The target was the bleomycin resistance protein: MERKSHLLKGIPVLASLNIKKTVDFYQTKLGFNRLGYLDDNYAVIARDNFVVHFWKCNDKIHPENTSCYVDVEDIDTLYKELKTFGVIHPNGTLKNHPYGMREFAILDLDGNLIKFGQEIEN

The starting binder was a nanobody, numbered here sequentially along its chain: QVQLVESGGGSVQAGGSLRLSCAASGYTLSSGSVGWFRQAPGKEREGVAALNMLTLEEYYADSVKGRFTVSLDNAKNTVYLQMNSLKPEDTALYYCAAARSFYSDGLRPELYDYWGQGTQVTVSA

Folding the sequences together gives this model.
């Protein structure tokens, strides 16, 4: 029987100036309560099915130029939740876009941009 | 030395719930995959649930999907198995195990380096 390779899922690897502070921010502000591998230089954390990794960096240019996109169910409920923690990007408030997505964005503590999107139903 | 110590086993009626705990000393459970296994009398040890700490993917035997949930508390270095809607066929000696590597199919016992001594779960009709 022929073996075939399969790509399964993507996991963003974002940058962190301080792993402990990043984990605390994601847990307390963004509800990322599933914690995996963790040391002073690397963290694995998740909320629901979305998993993200962080590598320890020494320069804010890295997190300030790193982003990811997250597909979301019930984006309006998530937006209301995250708005209460003051993390919404000032130019990234929730709105509909002509390419068929309803989106908003946050900045984490080090400047990583996270975009959330949900397909607009007709 | 690495020690895994299970607790939370016992007797319960069908439809009931139990939560198993496995506390580790001498090893950080988030450094690899962790798993729960069970062995009923006269049967081979089988994988029940597993968690890959690099991907945070959960794996379950078909017989327990939707009823059992595996989780880790990093601060306590303890892995849990929440068992709901228990059936008599869930009666077995339950083991926790830890592997030094991360596995995408963590239900195979031969992948695991460290094992607990087991805790008995008995489910009566």

The site lay mostly on the target's strands, at R34 to L38, Y42, V44 to A46, V51 and H53, with K9 and I11 in loops. The binder met it chiefly through CDR2, from M53 to E58, helped by framework N74 and by F102 of CDR3. The structures and binding outcomes here were all computed, and none was measured.

Trial 1 made L54->A in CDR2 and brought a large predicted loss. The leucine had rested against target H53 while its backbone hydrogen-bonded to that residue. With alanine the binder could not be placed reliably, which suggested that the larger side chain mattered.

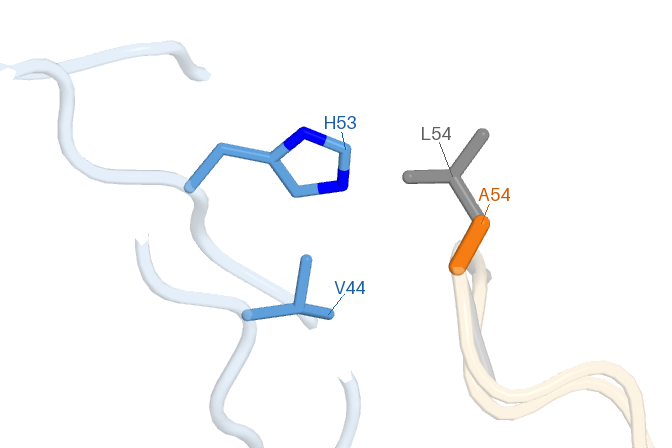
L54->A beside target V44 and H53, with the old side chain gray, the new one orange and target residues blue. Here and below, any dashes link polar atoms that lie close in one sampled model; some don't hold up in repeat predictions, and the text doesn't count them.

Trial 2, L51->I in CDR2, gave a large predicted loss. Binder L51 had only grazed target R34, yet its isomer left the binding mode uncertain. So faint a contact did not explain the result.

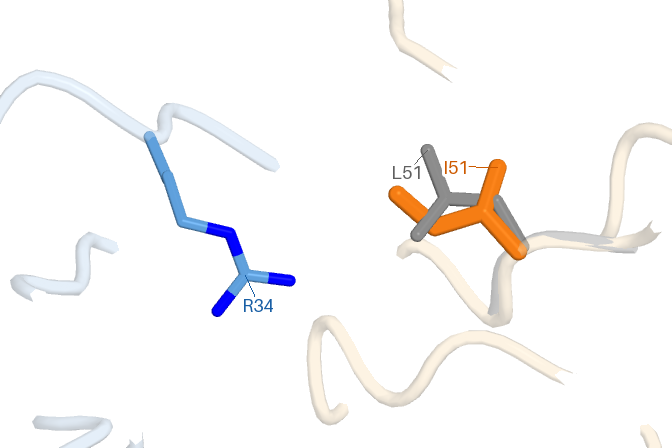
L51->I, laid onto the earlier pose, near target R34.

Trial 3 combined S30->E + T55->W, and the predicted loss was large. S30 in CDR1 had brushed target G36, Y37 and L38, and T55 had leaned on target I11. No dependable complex emerged. Either the new charge or the bulky indole may have fitted poorly.

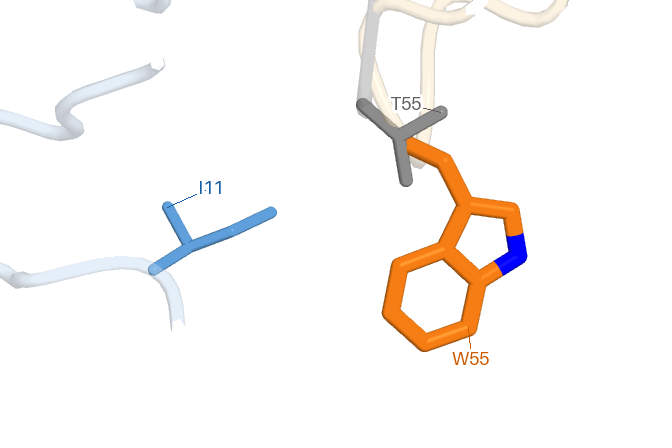
T55->W, laid onto the earlier pose, near target I11.

Trial 4, S30->T + M53->N, produced a predicted gain. With its extra methyl group, T30 settled against target G36. N53 gave up methionine's packing on G36 but kept the backbone-to-backbone hydrogen bond with target Y37, while binder N74 lost its hydrogen bond to the G36 backbone. Closer CDR1 packing may have helped, though neither mutation was tested alone. Both were carried forward.

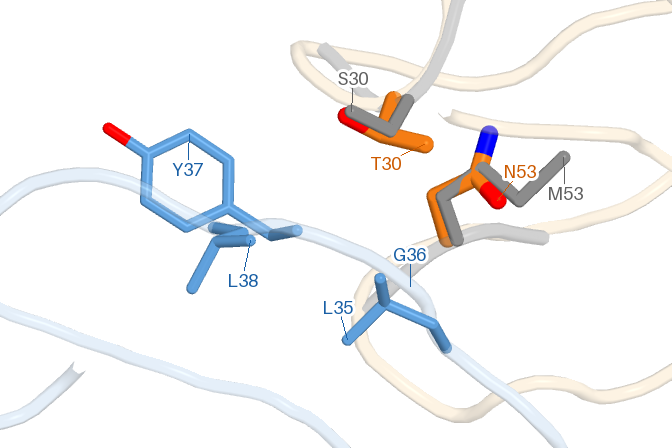
S30->T + M53->N along target L35, G36, Y37 and L38.

Trial 5 applied L54->A to the new best design so far, with a large predicted loss. This time the model retained the backbone hydrogen bond to target H53 and lost the packing against it. That pointed to leucine's nonpolar reach as the missing ingredient.

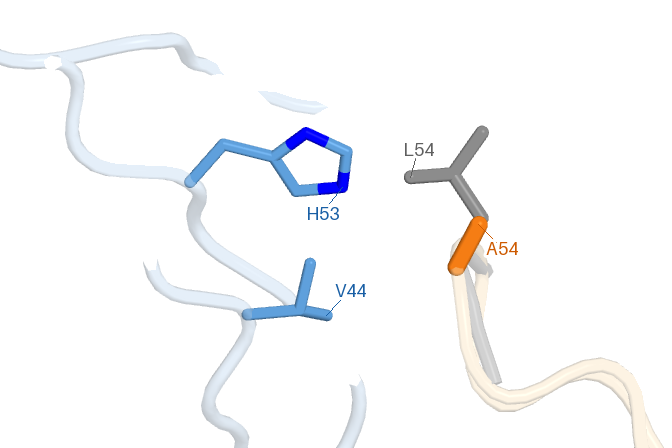
L54->A near target V44 and H53.

In trial 6, L51->M + L56->Y led to a large predicted loss. L56 had nestled among target R34, G36, V44, I45 and V51, whereas binder L51 hardly reached R34. The variant found no convincing placement. A rigid ring with a hydroxyl may have suited that largely nonpolar patch poorly, although methionine could also have contributed.

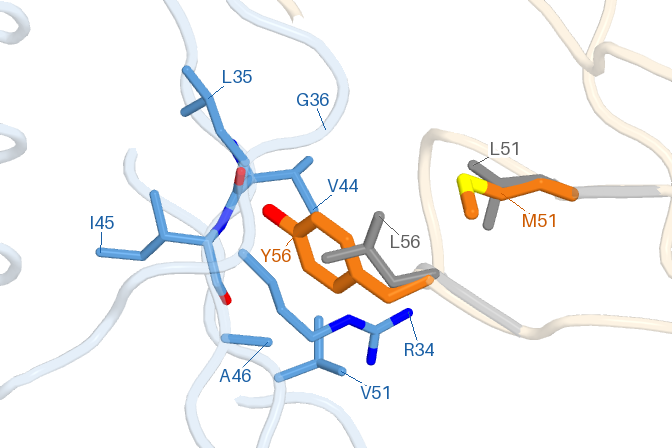
L51->M + L56->Y, laid onto the earlier pose, near target R34 to G36, V44 to A46 and V51.

Trial 7 shortened two acidic side chains, E57->D + E58->D, for a predicted gain. D57 kept the salt bridge to target K9 without glutamate's packing, and D58 lost the bridge to target R34, making no steady contact. These reduced contacts did not account for the gain. Both aspartates joined T30 and N53 in the best design so far.

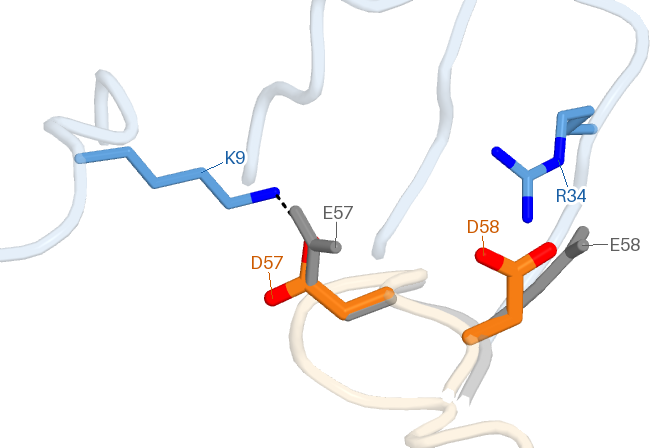
E57->D + E58->D with target K9 and R34.

Trial 8 tried T30->V + N53->Q and met a large predicted loss. V30 still lay against target G36, and Q53 added packing there while preserving the backbone bond with target Y37. However, binder N74 lost a hydrogen bond it had by then formed to the backbone of target L35. That, or removing threonine's hydroxyl, may have outweighed the added contact.

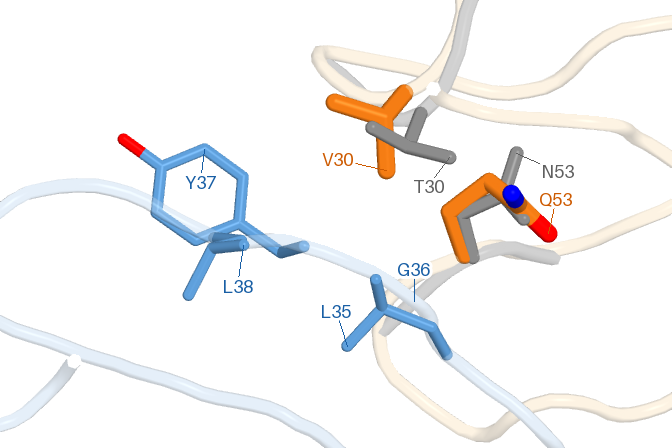
T30->V + N53->Q along target L35 to L38.

For trial 9, N53->Y + L56->R, the outcome was a large predicted loss. N53 had paired with the backbone of target Y37, and L56 had occupied the patch around target V44, but the variant's position was unresolved. Burying a charge among nonpolar groups was a plausible cost, as was tyrosine's bulk.

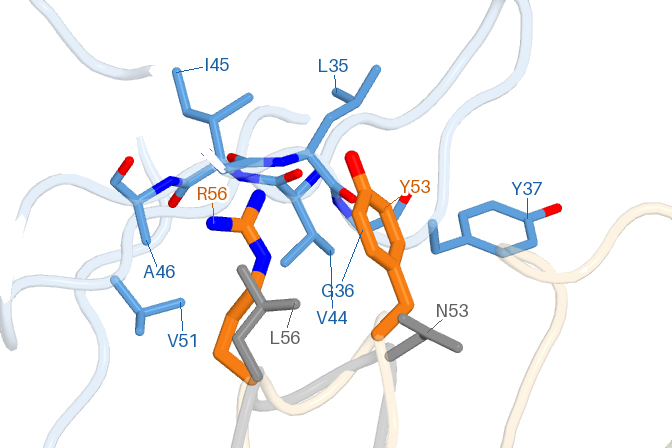
N53->Y + L56->R, laid onto the earlier pose, near target R34 to Y37, V44 to A46 and V51.

Trial 10 enlarged two side chains, L56->F + F102->W, and a large predicted loss followed. L56 had fitted against target R34, V44, I45 and V51, and F102 against target Y37. No trustworthy arrangement remained. Both replacements were hydrophobic, so size or shape seemed the likelier problem.

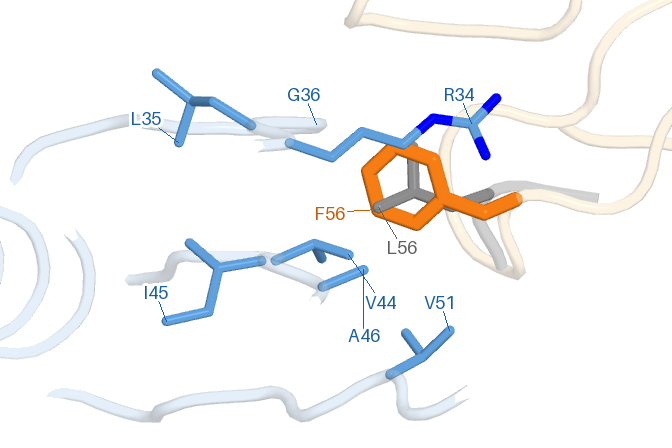
L56->F among target R34 to G36, V44 to A46 and V51.

Trial 11, N53->S + D57->K, came out as a large predicted loss. N53 had bonded to the backbone of target Y37, and D57 had paired with target K9. The variant could not be positioned with confidence. Repulsion between the two lysines was a reasonable explanation, with serine's share unknown.

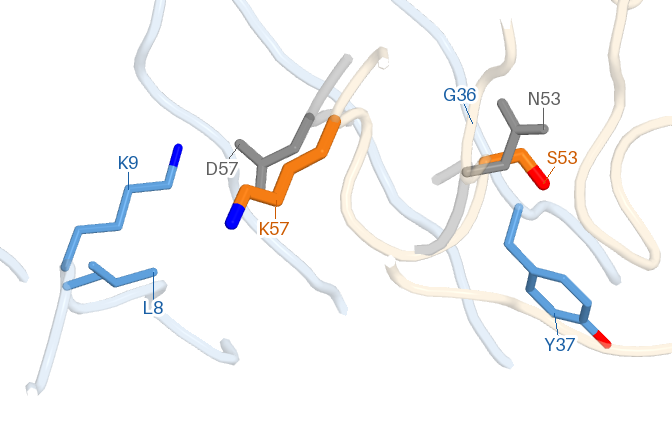
N53->S + D57->K near target L8, K9, G36 and Y37.

Trial 12 introduced L51->V + D57->N and left predicted binding about level. Binder V51 only skimmed target R34, as leucine had. Neutral N57 traded the salt bridge with target K9 for a hydrogen bond, while D58 gained a bridge to R34. These changes may have offset each other, and the pair was not kept.

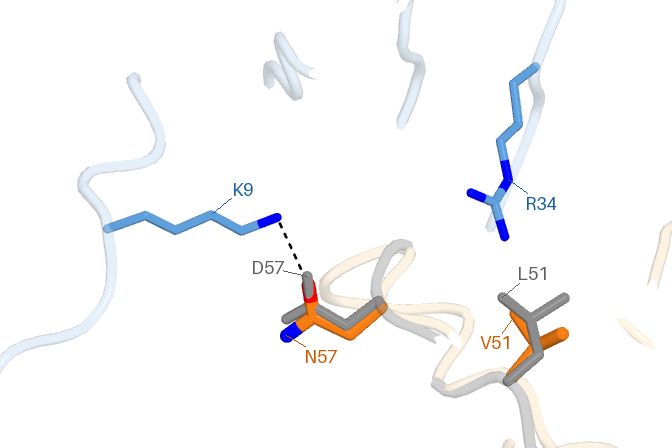
L51->V + D57->N with target K9 and R34.

Trial 13 paired L54->T + T55->M, at a large predicted loss. L54 had covered target H53, and T55 had touched target I11 while bonding through its backbone to target K9. The new complex was too uncertain to interpret. Shortening residue 54 echoed the alanine trials, though methionine's effect could not be separated.

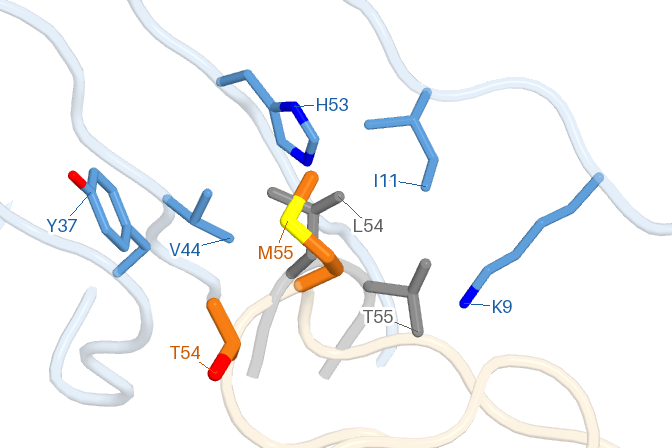
L54->T + T55->M near target K9, I11, Y37, V44 and H53.

In trial 14, L54->N + T55->V registered a predicted loss. V55 preserved threonine's contacts, while N54 kept the backbone bond to target H53 but no longer packed against it. Binder N53 gained contact with target G36, and D58 a salt bridge with target R34, but these apparently did not make up for the missing leucine.

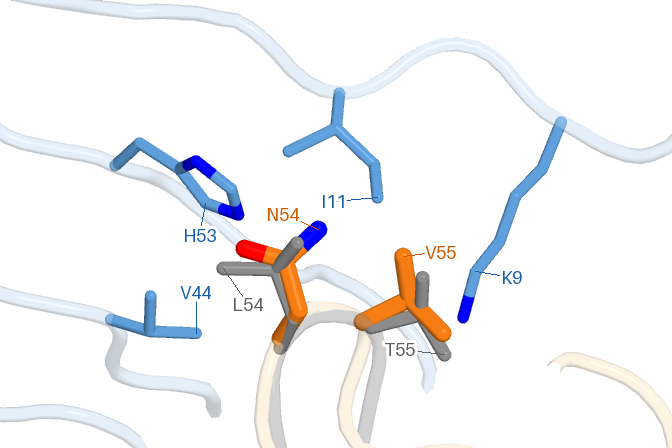
L54->N + T55->V near target K9, I11, V44 and H53.

Trial 15, T30->L + L56->M, resulted in a predicted loss. L30 reached target L35 as well as G36. M56 added target L35, G36 and A46 but let go of I45, and binder N74 lost its bond to the L35 backbone. As in trial 8, broader packing may have come at that hydrogen bond's expense.

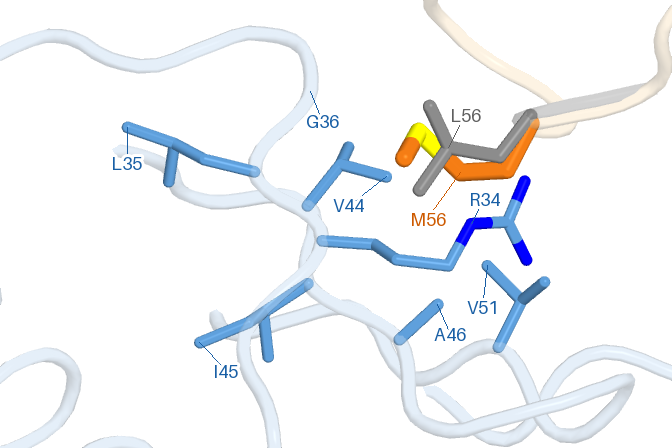
L56->M among target R34 to G36, V44 to A46 and V51.

Trial 16 made L51->V alone and yielded a predicted gain. Binder V51 still scarcely met target R34, but D58 formed a salt bridge with it, so valine probably acted indirectly, perhaps by adjusting the loop. The variant differed from that of trial 12 only in retaining D57, which argued for a negative charge facing target K9. The mutation was kept.

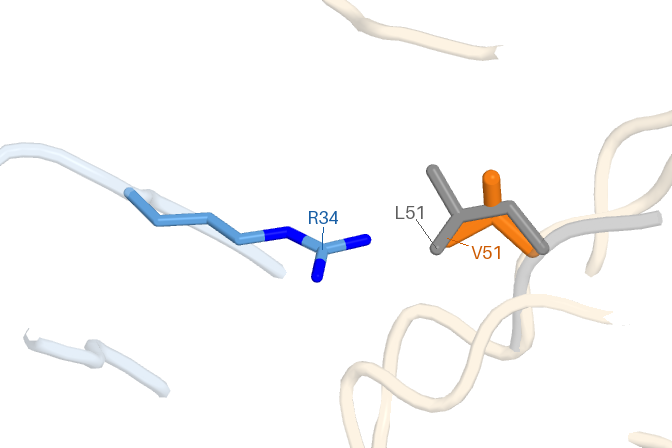
L51->V near target R34.

The best design overall carried S30->T + L51->V + M53->N + E57->D + E58->D and showed a large predicted gain over the start, with a confidently modelled interface: QVQLVESGGGSVQAGGSLRLSCAASGYTLTSGSVGWFRQAPGKEREGVAAVNNLTLDDYYADSVKGRFTVSLDNAKNTVYLQMNSLKPEDTALYYCAAARSFYSDGLRPELYDYWGQGTQVTVSA

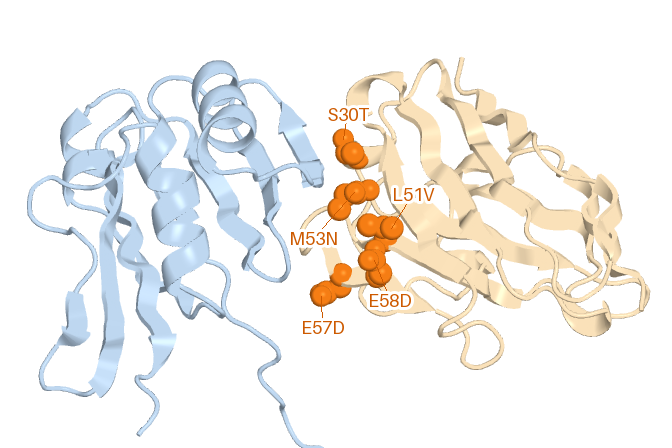
The whole final complex, with the target pale blue, the binder pale orange and the side chains changed from the start as orange spheres.

The predictions favored a binder whose CDR2 made backbone hydrogen bonds to target K9, R34, Y37 and H53 and presented two leucines: L54 against target H53, and L56 in the patch around target V44, I45, A46 and V51. They favored short acids at binder positions 57 and 58, facing target K9 and R34, together with valine at 51. Compact polar residues served at the other contacts, with T30 and N53 by target G36 and T55 by target I11, while N74 and F102 rested on target L35 and Y37.

They disfavored shrinking binder L54 or placing isoleucine at 51. On the less direct evidence of paired mutations, they also disfavored aromatic, charged or longer side chains at 56, a positive charge at 57, and added bulk at 30, 53 or 55.